Interviewer: What is the target?

Designer: A NucA/NucB deoxyribonuclease domain-containing protein from Bacteroides fragilis, possibly just one domain of it.

Interviewer: We start with an 83-residue minibinder and these sequences.

Target: MDVLGLKGCYLKEAEEGQSYKFVLQISKSEYPETTRHIQNAIKKGHPDVVTISRKGATDRRKEAIANTKTKKGRDRDEWPMAMFKEGGSGADIEYILPSDNRGAGSSIRAALSGCNDGDTIKIEIIK

Starting binder: SPNFSPSERAEYQRKMAEAQKLIKEALELLAKLDILLPADEVEKLVFKMPDALEQPNVDEMSAALKEVIAILKKEVAEAEAKQ

A model of the two together, with the target as the first chain:
């Protein structure tokens, strides 16, 4: 089982028989605000299995944040992220600490850089 | 995820650790810019990270990160000069 990723984000191939291709593990201790946001969004009914779709990400980002102003000292975090097909209009938006958001976002994107559009990713929050 | 030999996996992980140091440096520069610039201007610079992070291999990712770092260092220097 290959573990590919950066600190706090670890990509693994899914076990045989799963409906998704990969599992992306995200550390709560490393990214507490991002992981809390993801968990809260999932509780609200947002997906924990997402589909990579880099095509269209810029438009989905614009749609997701269209009604949420920038706020000094905070980042507008999206779940699902705009790089996923399930992102965009209707995504859950939360203001979180910039260092947490940017660290998690960078590590997630880097961990998934070897995955293709259309690949399905199960999000798993770990300690 | 690829079927790497043990030595290929070790080399990939070493290169990813090096890229992580570059990511950390870029994020530290962005943290400085949060103090110095309006939030919408910092957001534009943050967007340069996805372009670098989605390169086809780790060597190209590291090269792109070094370019982003150079841009961010210039932006920090310019913003500090205006303070």
């Amino acid at each position: 089982m290959d573990v590919l990723g950066l600190k706090g984000c670890y990509l693994k191939e899914a076990e045989e028989g799963q409906s998704y291709k990969f599992v992306l593990q995200i550390s709560k201790s490393e990214y507490p605000e991002t992981t809390r946001h993801i968990q809260n969004a999932i509780k609200k009914g947002h997906p924990d299995v997402v589909t990579i779709s880099r095509k269209g990400a810029t438009d989905r980002r614009k749609e997701a944040i269209a009604n949420t102003k920038t706020k000094k000292g905070r980042d507008r975090d999206e779940w699902p992220m705009a790089m996923f097909k399930e992102g965009g209009s209707g995504a859950d938006i939360e203001y979180i600490l910039p260092s947490d958001n940017r660290g998690a976002g960078s590590s997630i994107r880097a961990a998934l850089s070897g995955c293709n559009d259309g690949d399905t990713i199960k999000i798993e929050i770990i300690k | 995820s690829p079927n790497f030999s043990p030595s290929e996996r070790a080399e990939y992980q070493r290169k990813m650790a090096e890229a992580q140091k570059l990511i950390k440096e870029a994020l530290e520069l962005l943290a400085k810019l949060d103090i110095l610039l309006p939030a919408d201007e910092v957001e534009k610079l943050v967007f340069k990270m996805p372009d670098a992070l989605e390169q086809p291999n780790v060597d190209e990712m590291s090269a792109a990160l070094k370019e982003v770092i150079a841009i961010l260092k210039k932006e920090v220097a310019e913003a500090e000069a205006k303070q």

Where is the site?

Designer: Two binder helices lie against an arginine-rich surface that includes the target's R54, R61, R76, R102 and R109, along with loop residues L4, L6 and K72. The structures are modeled, so every effect on binding is a prediction, not a measurement.

Interviewer: Round one mutates the binder with R9M, Q20M and E43Q. What happens?

Designer: Together they are predicted to weaken binding severely. In the first helix, R9 forms a salt bridge with target D2 and Q20 rests on target L6. In the second, E43 pairs with target R61 and R76. The variant has no reliable placement, perhaps because those charges are gone.

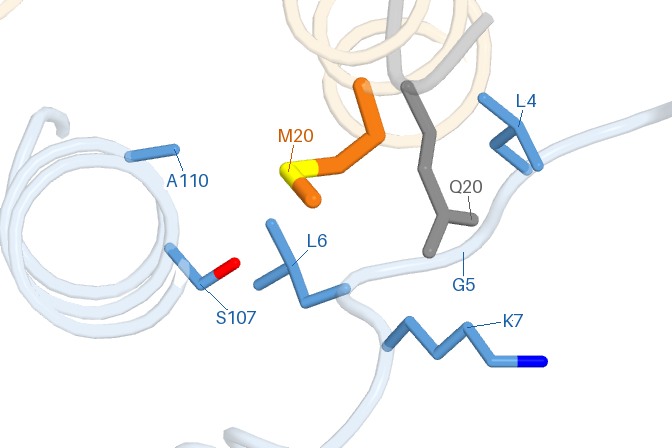
Q20M near target L4, G5 and L6, with the old side chain gray, the new one orange and target residues blue. Here and below, any dashes link polar atoms that lie close in one sampled model; the text goes by what most predictions agree on, which may be fewer bonds.

Interviewer: What about I23S, L37A and V46L?

Designer: That set is far inferior by the score. Originally, I23 grazes target L6 and S106, loop residue L37 hydrogen-bonds to target K72 through backbone, and V46 leans on target R102. No dependable complex emerges, so I can't separate the effects of shrinking two side chains and enlarging another.

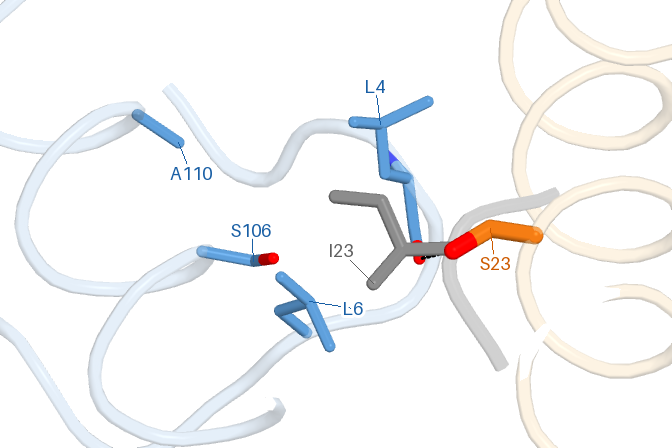
I23S beside target L4, L6, S106 and A110.

Interviewer: And R9M with L27K?

Designer: The pair is predicted to be highly damaging. It removes the charge facing target D2 and puts a positive one where first-helix L27 lies against target R102. Either could explain why the binder's position becomes uncertain.

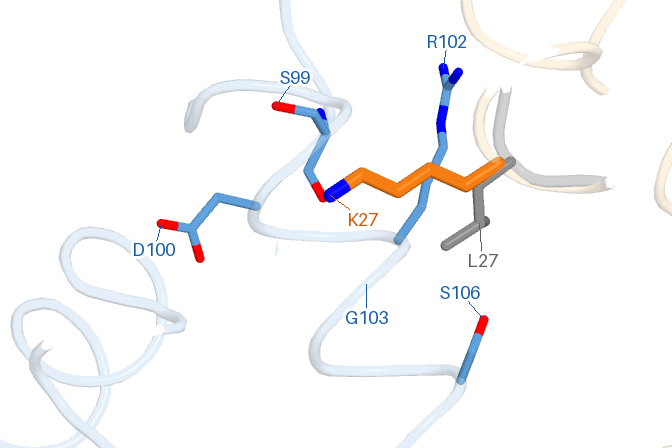
L27K, overlaid on the earlier pose, near target R102, G103 and S106.

Interviewer: Round four tries Q13M and F47L.

Designer: They are predicted to impair binding. Q13 has no lasting target contact, and methionine only brushes target L4 and G5. On the second helix, leucine loses F47's faint contact with target T58. Such small changes don't explain the decline well.

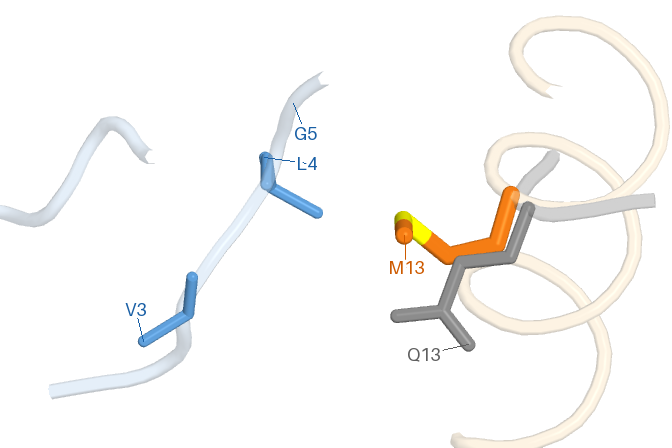
Q13M alongside target V3, L4 and G5.

Interviewer: How do S1T and L37Y fare?

Designer: The variant is inferior by the score. Threonine gives up the terminal serine's light contacts with target D2, L4 and E13, while tyrosine keeps the backbone hydrogen bond to target K72. The cause is unclear.

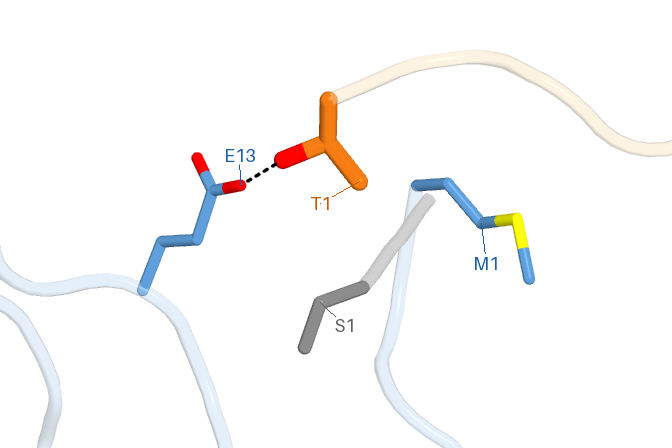
S1T near target M1 and E13, with the old binder overlaid on the new pose.

Interviewer: What does L27K do alone?

Designer: It is predicted to weaken binding drastically. Leucine offers a nonpolar surface to target R102, whereas lysine probably repels that arginine, and no convincing pose remains. This mutation could account for round three without R9M.

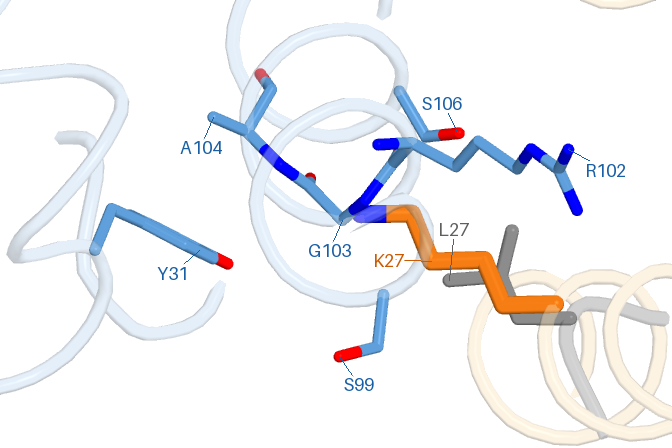
L27K, superimposed on the earlier pose, beside target S99, R102 and S106.

Interviewer: Next come Q20N and E54H.

Designer: These are predicted to impair binding greatly. Asparagine shortens the side chain resting on target L6, and histidine removes the acid with which second-helix E54 bridges to target R54. Both are plausible costs, but the new arrangement is too uncertain to judge.

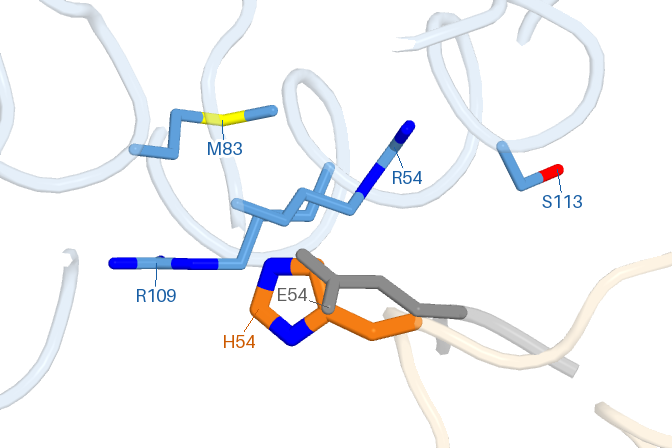
E54H, placed on the earlier pose, near target R54, M83 and R109.

Interviewer: What about L53E, on the second helix?

Designer: It is predicted to be damaging. Leucine nestles against target S106 and R109, but glutamate instead hydrogen-bonds to the backbone of target T58 as the binder shifts. Binder M16 and I23 gain packing on target A110 and S106, while binder P50 loses target R109. I infer that nonpolar packing suits this spot better than charge, despite the nearby arginine.

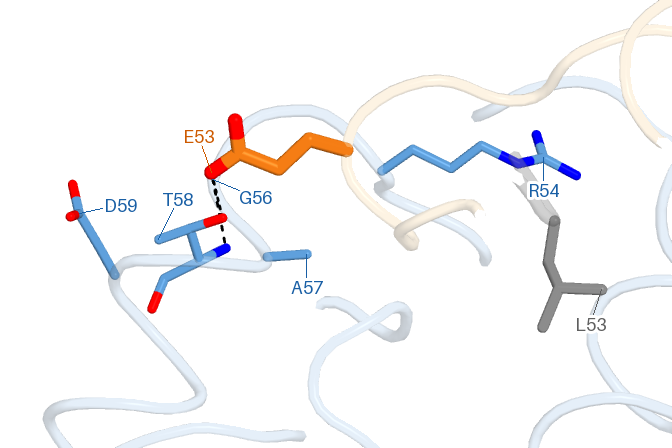
L53E near target R54, A57 and T58, with the old binder overlaid on the new pose.

Interviewer: Round nine combines M49T, L53M and Q55L.

Designer: By the score, it is far inferior. M49 and loop residue Q55 only skim target S106 and S113, respectively, so disturbing L53's packing is a suspect. Without a trustworthy pose, that remains a guess.

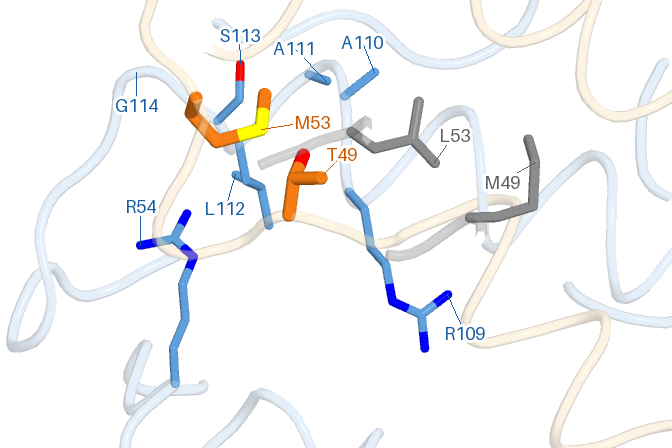
L53M and M49T, overlaid on the earlier pose, near target R54, R109 and S113.

Interviewer: And S1N, Q20M and V46G?

Designer: They are predicted to improve binding, and this variant replaces the starting design as the template, our running best. Methionine covers target G5 as well as L6, plausibly suiting that nonpolar loop. Asparagine loses the light terminal contacts, and glycine lets go of target R102. The binder shifts: its Y12 hydrogen-bonds to target S113, its E54 reaches target R109, and its E43 leaves target R61. No single mutation earns the credit, and Q20M also appears in round one's poor variant.

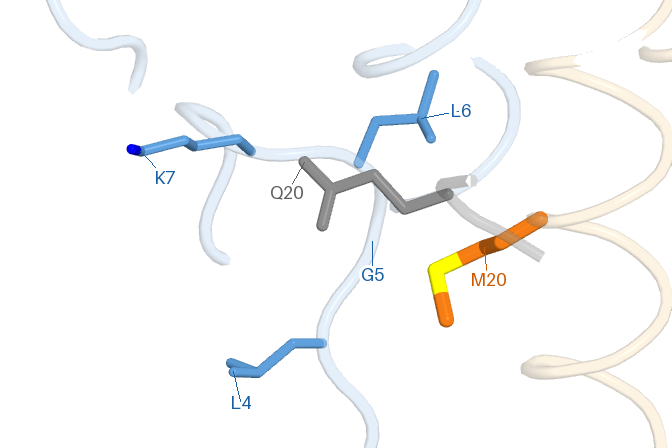
Q20M beside target L4, G5, L6 and K7.

Interviewer: From that template, what do N1S and E28K do?

Designer: The result is superior by the score, so both carry forward. The restored serine grazes target G114, and first-helix position 28 makes no stable target contact as either residue. Binder E43 gains packing on target D75 and a hydrogen bond to the backbone of target R76, so the benefit may be indirect.

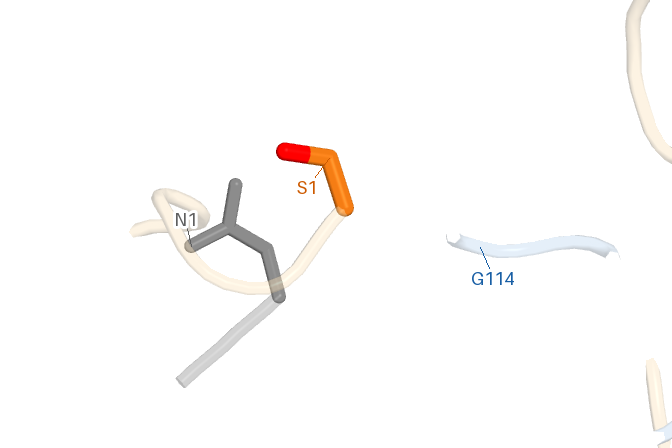
N1S next to target G114.

Interviewer: Round twelve is P50Y.

Designer: It is predicted to strengthen binding and joins the template. Proline, in the second helix, contacts target R61 and R109. Tyrosine keeps both, adds target G105, and hydrogen-bonds with target N101, including its backbone. Binder K24 also moves from target L6 to G5. The likely advantage is a broad ring against the arginines with a hydroxyl that finds polar partners. Replacing proline may steady the helix too.

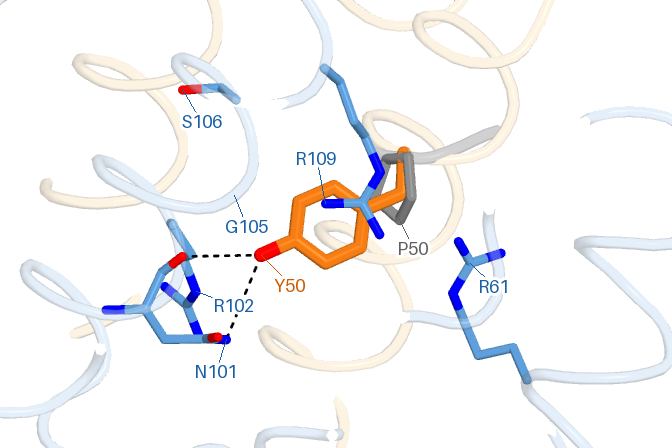
P50Y among target R61, N101, G105 and R109.

Interviewer: What happens with K24E, L27F and F47Q?

Designer: They are predicted to be very damaging. Phenylalanine at 27 actually widens its contact from target R102 to G103 and S106. However, glutamate at 24 loses target G5, and glutamine at 47 keeps target R61 but loses I65, which F47 reaches in this template. Those losses may dominate, or the larger ring may fit poorly.

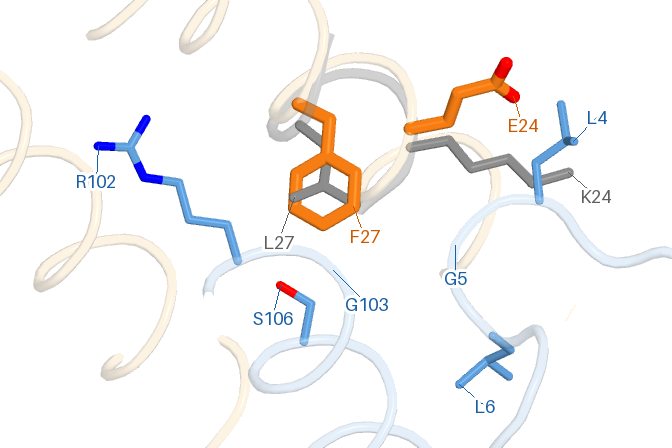
L27F and K24E near target G5, L6, R102 and S106.

Interviewer: How about Y12Q, E43Q and E54Q?

Designer: This trio is predicted to weaken binding. Glutamine at 12 loses tyrosine's hold on target S113 and G114. Neutralizing E43 relieves a like-charge encounter with target D75 but sacrifices the salt bridge to target R76. Q54 hydrogen-bonds to target R109, yet lacks E54's salt bridges to R61 and R109 and its packing on M83. Binder Y50 also loses some contact with target R61 and N101. Glutamine seems an incomplete substitute, though the cost can't be divided among positions.

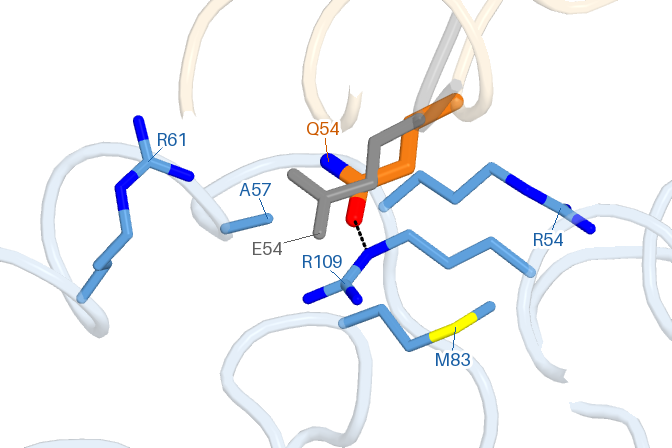
E54Q amid target R54, R61, M83 and R109.

Interviewer: And D34W, A39L and E54W?

Designer: They are predicted to impair binding severely. Tryptophans replace first-helix D34, which pairs with target R102, and E54, which pairs with target R61 and R109. Leucine adds bulk where second-helix A39 meets target K72. Lost charge or crowding could explain why no credible complex forms in the model.

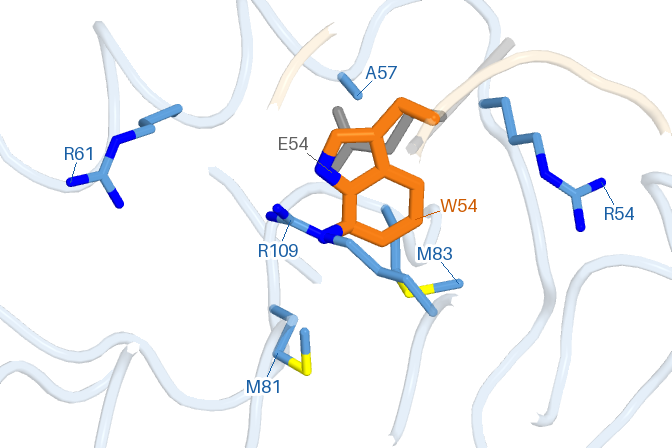
E54W near target R54, R61, M83 and R109.

Interviewer: What does D51S do?

Designer: It is predicted to be tolerated, with essentially no change, so the template stays. On the second helix, aspartate hydrogen-bonds to target T58 and forms a salt bridge with target R61, while serine hardly reaches either. Perhaps binder E54's pairing with that arginine makes D51 dispensable.

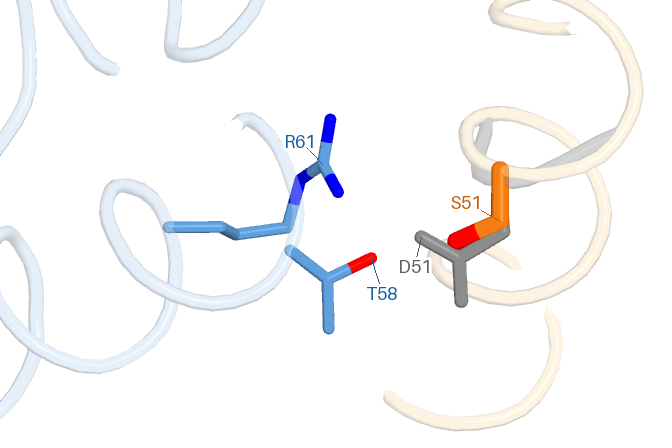
D51S beside target T58 and R61.

Interviewer: Which design is best overall?

Designer: The template from round twelve, carrying Q20M, E28K, V46G and P50Y, with serine restored at position 1. It is far superior to the start by the score, and its interface is modeled with confidence.

Final binder: SPNFSPSERAEYQRKMAEAMKLIKEALKLLAKLDILLPADEVEKLGFKMYDALEQPNVDEMSAALKEVIAILKKEVAEAEAKQ

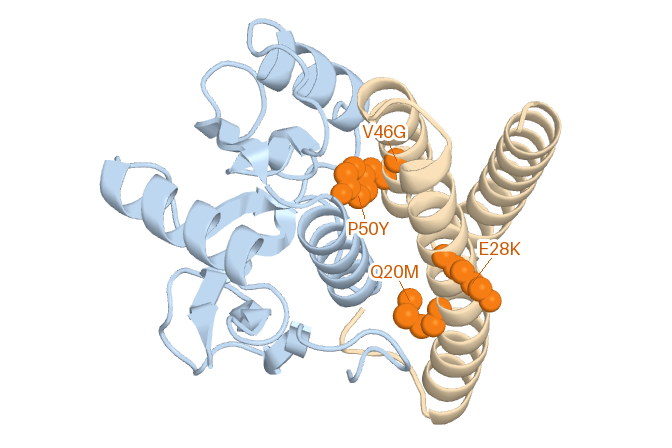
The final complex, with the target pale blue, the binder pale orange and side chains differing from the start as orange spheres.

Interviewer: So what does this target want from a binder?

Designer: The predictions favor a mix of packing and well-placed acids. The clearest evidence comes from single mutations: tyrosine at binder position 50 to span target R61 and R109 and reach N101, leucine at 53 against target S106 and R109, and leucine rather than lysine at 27 beside target R102.

Combined mutations suggest, less firmly, keeping binder D34, E43 and E54 acidic opposite the arginines, F47 against target I65, Y12 at target S113 and G114, and nonpolar M20 and I23 on the loop around target L6. The acid at 51 appears optional. The models argue against putting charge at 27 or 53, even a seemingly complementary acid at 53, and against trading the key acids for neutral or bulky side chains.